Biochemist: The target is glutaredoxin from Pseudomonadota: MQHTEIYFKTWCPYSQNALALLDKKGVSYTAIDVTNDLPRELEMRERTGRTSVPQIFIGELHVGGFDDINALDKSGKLDELLAGEDATVAA

The starting nanobody, numbered sequentially along its chain, is: EVQLLESGGGEVQPGGSLRLSCAASGFTFSSSLMSWYRQAPGKQREWVSVITRDGETYYAESVKGRFTISRDNAKNTLYLQMSSLRAEDTAVYYCARLDRRSGGRPEWSWGQGTLVTVKP

In silico complex, binder last:
Amino acid sequence: MQHTEIYFKTWCPYSQNALALLDKKGVSYTAIDVTNDLPRELEMRERTGRTSVPQIFIGELHVGGFDDINALDKSGKLDELLAGEDATVAA
Amino acid sequence: EVQLLESGGGEVQPGGSLRLSCAASGFTFSSSLMSWYRQAPGKQREWVSVITRDGETYYAESVKGRFTISRDNAKNTLYLQMSSLRAEDTAVYYCARLDRRSGGRPEWSWGQGTLVTVKP
């Protein structure tokens, strides 16, 4: 089981949608609230090269934001990633 | 072993001042991003202030103008000067270090905390 992390802001609709998707999958994840936490936001920016939320990791894979994880879900690849399969190898 | 040891907490009247210290060991203090967080009872830990290795400082909106973060690299010590204290500043205050790692997830180190109580 790969460990899932999400950087989010409480007021952001895309963040809310990404959290809801992860909840629907029923997997354990670490939610990192950066709404008023500059060092955590700087961590996200260094780790991803991005300034926007949400940002989602499954293991060491940077999935991206809500549109990215939603696309993986629609293609069926998200379940494989959450289960710990290497989607690049399986493809 | 990374160690962060906070001190300087106590009881103070509203409008009062305290200075918190954090003695650091087990890492290169002068090259580290250092921060203060706080946690009031029944609430989530929240960020208070950060100081970069180059001495740039940033503050949460709720403490701007009242708190000053500083560092003494020769003594491996982080400070938080708190003034104009209010009841909502009552919390356990934590020293935190963010360990930057090339190509990987940054790691956090936390102290045990020091209690600040602002009483009427």

Structural biologist: All the structures and binding outcomes we discuss are computed, not measured.

Biochemist: The first trial is R105T, in CDR3. Is it true, as my colleague thinks, that it binds more poorly than the starting design?

Structural biologist: Yes, it is predicted to. Binder Arg105 forms a salt bridge with Glu5 on a target strand, although it also lies near the target's positive Arg47. Threonine is short and neutral, so it cannot replace that bridge, and the variant has no reliable modelled placement. The starting design remains our reference, the best so far.

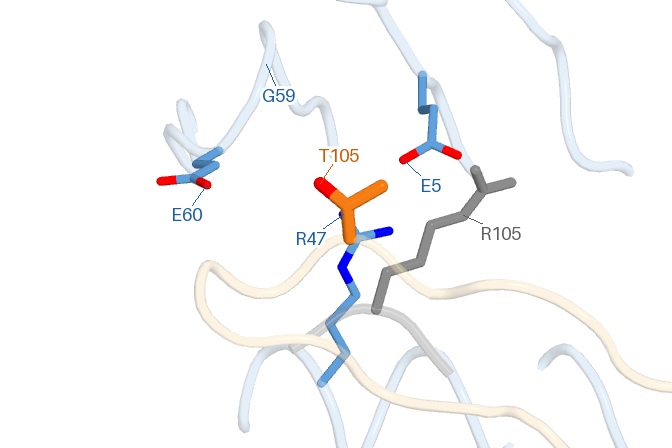
R105T near target Glu5 and Arg47, with the old side chain gray, the new one orange and target residues blue. In every panel, a dashed line is a polar contact in that particular model; the text counts only contacts that most of the models share.

Biochemist: Does R100Y, also in CDR3, outperform the reference?

Structural biologist: Yes, it is predicted to bind better. Arg100 makes a salt bridge with Glu46 on a target helix, whereas tyrosine rests against both Glu46 and the neighboring Leu42. I infer that a ring covering this surface is worth more than the charge pair. R100Y is carried forward.

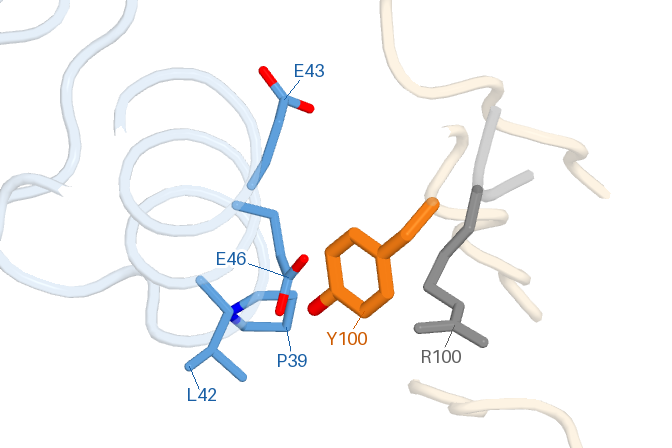
R100Y with target Pro39, Leu42, Glu43 and Glu46.

Biochemist: Is L33F, in CDR1, harmful or helpful?

Structural biologist: Neither, by the prediction. Leu33 only grazes target Leu42, while phenylalanine lies against it. Binder Leu98 also gains contact with target Pro39, and binder Tyr100 hydrogen-bonds to that proline's backbone, but binder Pro106 loses contact with target Arg47. These changes may offset each other, and Leu33 stays.

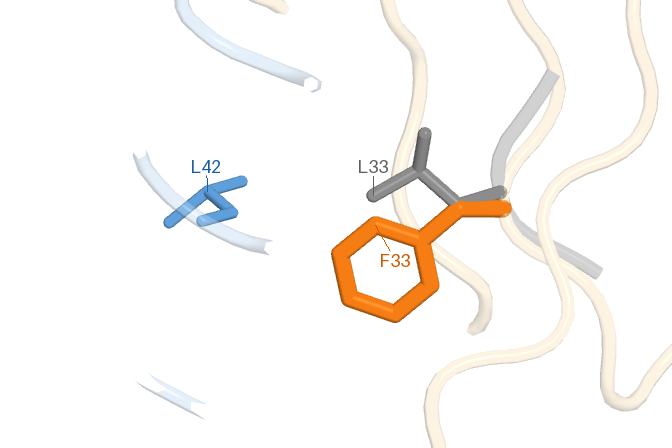
L33F beside target Leu42.

Biochemist: Does R105L cost us anything in binding?

Structural biologist: Yes, a great deal of predicted binding is lost. Leucine offers hydrocarbon bulk but no charge to pair with target Glu5, and the complex can no longer be modelled with confidence. A greasy side chain probably suits this charged patch poorly.

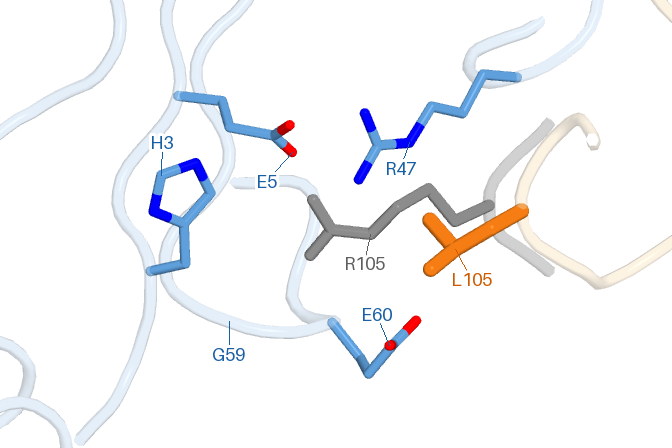
R105L near target Glu5, Arg47 and Glu60.

Biochemist: My colleague expects R105H to bind more poorly than the reference. Do you agree?

Structural biologist: Yes, the prediction is weaker binding. Histidine makes only glancing contact with target Glu5 and Arg47, and the salt bridge is gone. It is shorter than arginine and mostly uncharged at neutral pH, so polarity alone seems insufficient.

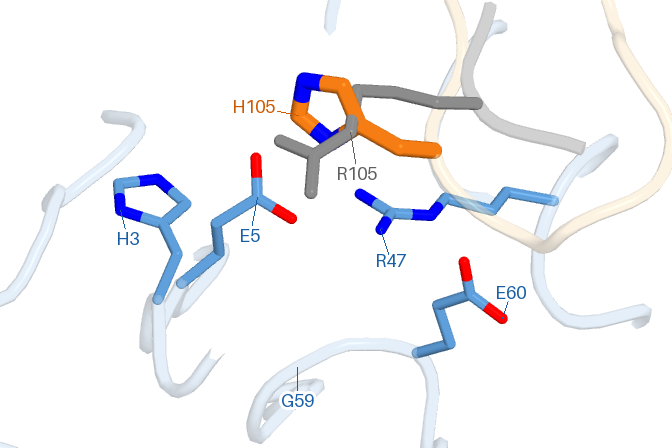
R105H near target Glu5, Arg47 and Glu60.

Biochemist: Does the R105A variant outperform the reference?

Structural biologist: No, it is predicted to underperform. Alanine scarcely reaches target Glu5 or Arg47. Elsewhere, binder Leu33 and Val50 settle against target Leu42, and binder Arg53 forms a salt bridge with target Glu46, but these gains apparently cannot repay the lost bridge to Glu5. Arg105 stays.

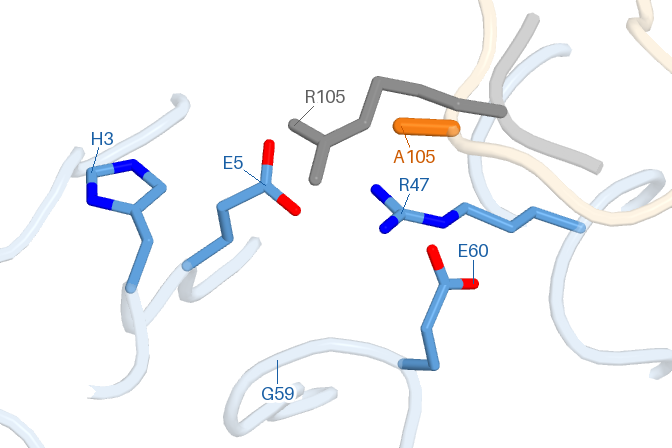
R105A near target Glu5, Arg47 and Glu60.

Biochemist: Is S35N, in CDR1, harmful or helpful?

Structural biologist: Very harmful, according to the prediction. Ser35 sits just within reach of target Pro39, and with asparagine no dependable binding arrangement emerges. There may be too little room beside the proline for a larger polar group, so serine is kept.

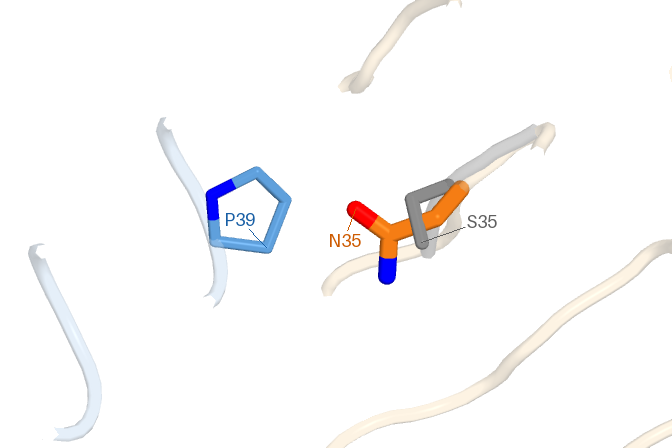
S35N beside target Pro39.

Biochemist: Does Y58W, in CDR2, cost us anything?

Structural biologist: Yes, predicted binding falls. Tyrosine and tryptophan both lean on target Leu38, so the contacts do not explain the difference. The reference keeps Tyr58.

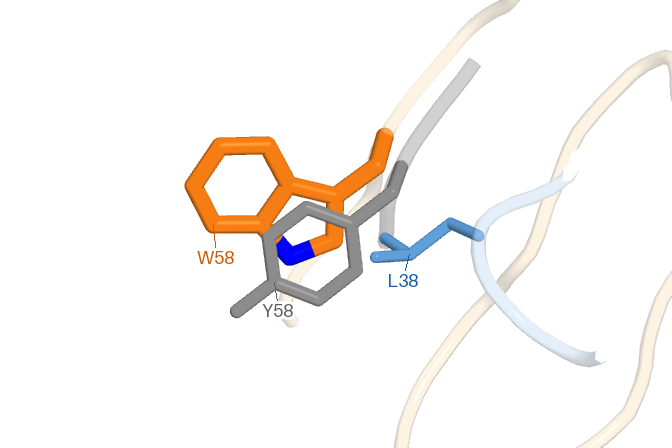
Y58W beside target Leu38.

Biochemist: My colleague suspects that Y100F binds more poorly than the reference. What is your opinion?

Structural biologist: It is actually predicted to bind more strongly. Both rings lie against target Leu42 and Glu46, so the contacts give no clear reason. Phenylalanine lacks only the hydroxyl, which may be costly to take out of water here. The Phe100 design becomes the reference.

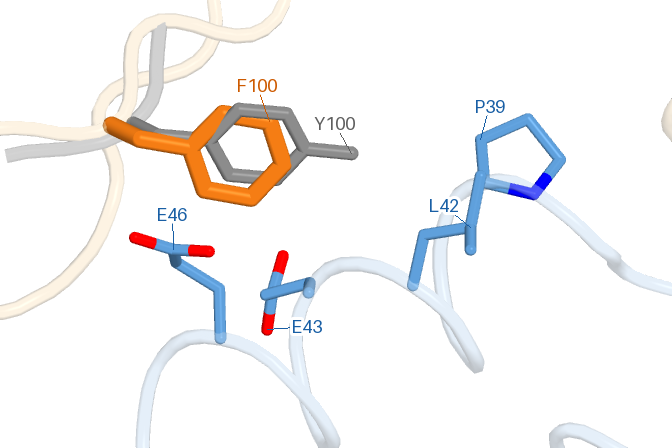
Y100F with target Pro39, Leu42, Glu43 and Glu46.

Biochemist: Does E107K, in CDR3, outperform that new reference?

Structural biologist: No, they are predicted to perform alike. Neither glutamate nor lysine holds a lasting contact with the target, which may be why reversing the charge is tolerated. Binder Arg105 gains a salt bridge with target Glu43, and binder Pro106 meets target Glu46, without evident benefit. The substitution is not kept.

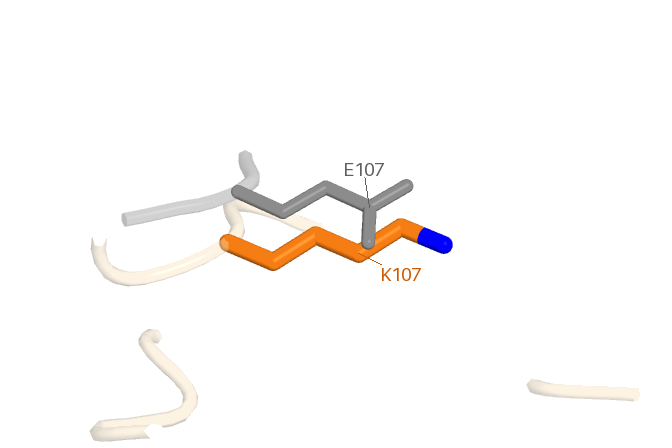
E107K, with no target residue close enough to be drawn.

Biochemist: Is W108Y, next along CDR3, harmful or helpful?

Structural biologist: Severely harmful to predicted binding. Trp108 lies across target Pro39 and Arg40 and hydrogen-bonds to target Glu43, while the tyrosine variant cannot be placed with any certainty. Its smaller ring presumably cannot supply the same coverage and hydrogen-bond geometry together.

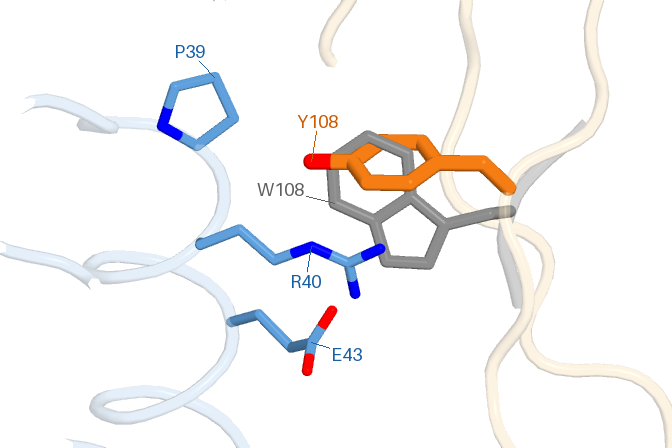
W108Y laid onto the earlier design's pose, with target Pro39, Arg40 and Glu43.

Biochemist: Do we give up any binding with L98R, also in CDR3?

Structural biologist: Yes, the predicted loss is large. Leu98 sits against target Glu43, so arginine might look like a natural partner, yet the variant has no trustworthy modelled position. Perhaps a long, charged side chain cannot fit where leucine does. Leu98 is retained.

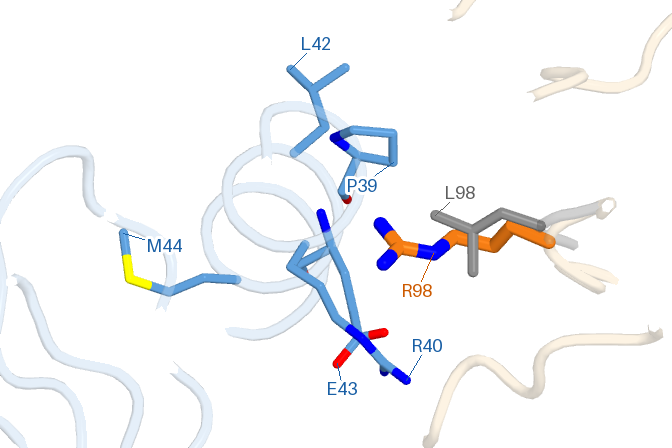
L98R laid onto the earlier design's pose, with target Pro39, Arg40, Leu42 and Glu43.

Biochemist: Is my colleague justified in thinking that R105S binds more poorly than the reference?

Structural biologist: Yes, its computed binding is weaker. Arginine bridges to target Glu5 and lies along target Arg47 despite their like charges; serine merely brushes Arg47. Binder Leu33 and Val50 gain contact with target Leu42 as binder Phe100 loses it, and binder Ser35 closes on target Pro39. The missing bridge is again the likeliest cause, and Arg105 stays.

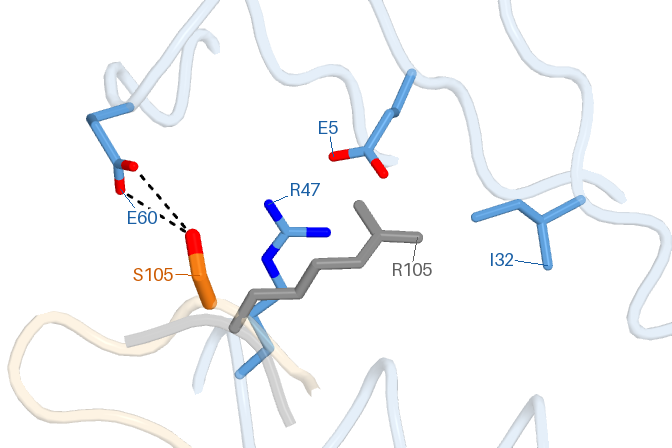
R105S near target Glu5, Ile32, Arg47 and Glu60.

Biochemist: Does F29D, in CDR1, outperform the reference?

Structural biologist: Yes, by a wide predicted margin, and it is carried forward. Neither Phe29 nor Asp29 makes a persistent target contact. Elsewhere, binder Leu33 and Val50 take up target Leu42, binder Phe100 leaves it, and binder Ser35 meets target Pro39. The substitution may act indirectly by reshaping CDR1. However, the same shifts accompany R105S, so these contacts alone do not explain the gain.

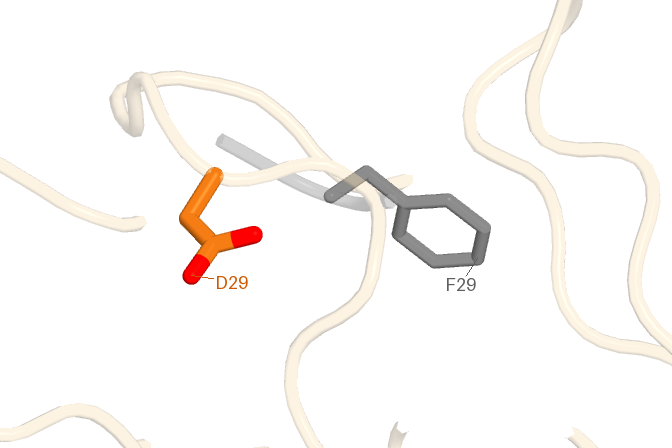
F29D, with the old binder laid onto the new pose and no target residue close enough to be drawn.

Biochemist: Is T52I, in CDR2, harmful or helpful?

Structural biologist: Apparently neither, as predicted binding is about the same. Isoleucine, like threonine, only skims target Leu42, and binder Tyr58 loses its contact with that leucine. The added hydrophobicity brings no evident advantage, so Thr52 stays.

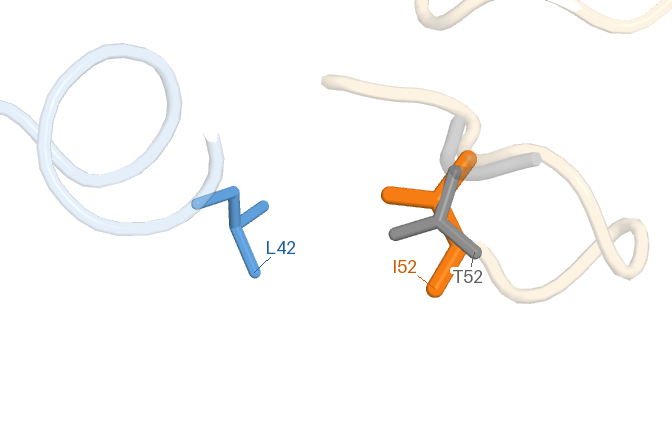
T52I beside target Leu42.

Biochemist: Does T52M cost us anything?

Structural biologist: Yes, modelled binding drops. Methionine makes fuller contact with target Leu42 than threonine does, so the contacts do not account for the loss. One possibility is that this loop prefers a beta-branched residue, such as threonine or isoleucine, to a long flexible one.

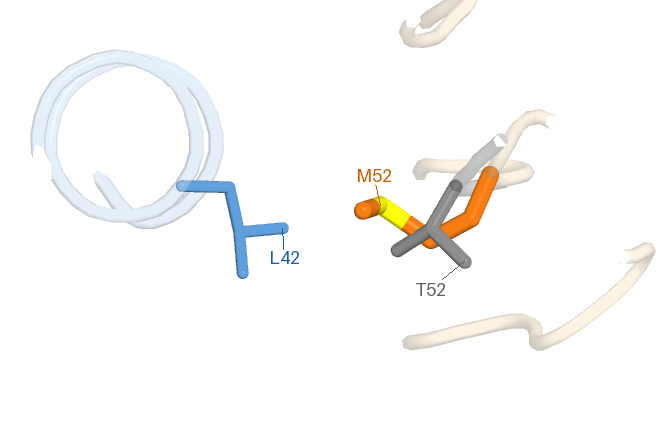
T52M beside target Leu42.

Biochemist: My colleague thinks W108E binds more poorly than the reference. Is that so?

Structural biologist: Yes, that is the prediction. Glutamate forms a salt bridge with target Arg40, but gives up tryptophan's packing against Pro39 and Arg40 and its hydrogen bond to Glu43. The bridge may explain why the loss is milder than with tyrosine, although the two trials have different references. Trp108 is kept.

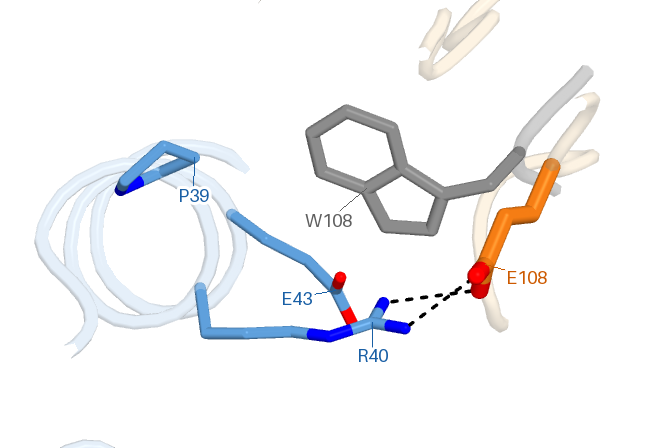
W108E with target Pro39, Arg40 and Glu43.

Biochemist: Does R53S, in CDR2, outperform the reference?

Structural biologist: No, their predicted binding is comparable. Arg53 has a salt bridge with target Glu46, which serine hardly reaches. That bridge seems to add little, perhaps because water solvates the separated charges about as well. The reference is unchanged.

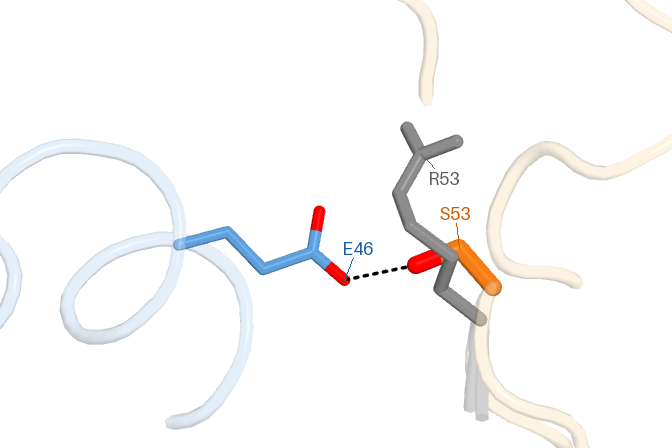
R53S beside target Glu46.

Biochemist: Which design comes out best overall?

Structural biologist: The one carrying F29D and R100F, the latter reached by way of tyrosine. It is predicted to bind far better than the starting design, and its interface is modelled with confidence.

Its sequence is: EVQLLESGGGEVQPGGSLRLSCAASGFTDSSSLMSWYRQAPGKQREWVSVITRDGETYYAESVKGRFTISRDNAKNTLYLQMSSLRAEDTAVYYCARLDFRSGGRPEWSWGQGTLVTVKP

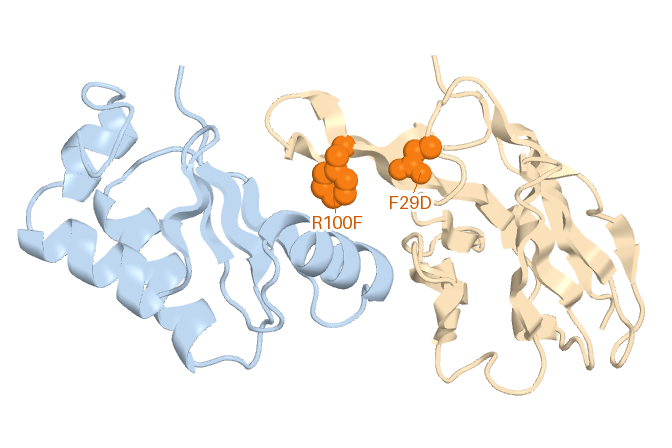
The whole final complex, with the target pale blue, the binder pale orange and the changed side chains, Asp29 and Phe100, as orange spheres.

Biochemist: So what does this target want from a binder?

Structural biologist: The predictions favor aromatic and aliphatic side chains covering the target from loop residue Asp37 along the helix to Arg47. The binder's framework residues Tyr37 and Trp47 cover target Asp37 and Pro39, with Tyr37 hydrogen-bonding to Asp37. Binder Trp47 and Tyr58 meet target Leu38, while binder Leu33, Val50 and Tyr58 gather around target Leu42. Binder Pro106 rests on target Glu43 and Arg47. Of these, positions 37, 47, 50 and 106 are untested, so their importance is inferred from contacts alone.

In CDR3, the predictions favor leucine at 98 against target Glu43, and phenylalanine at 100 against target Glu46 and Arg47. They prefer arginine at 105, paired with target Glu5, to every replacement tried, and tryptophan at 108, which combines broad packing with a hydrogen bond. In CDR1, they favor a small serine at 35 and aspartate at 29, whose benefit appears indirect.

They argue against removing the charge at binder position 105, introducing one at 98, replacing Trp108, enlarging Ser35 or Tyr58, and placing methionine at 52. Positions 33, 53 and 107 tolerate the substitutions tried. Salt bridges are best judged one at a time: the one to target Glu5 appears valuable, while those to target Glu46 can go without a predicted loss.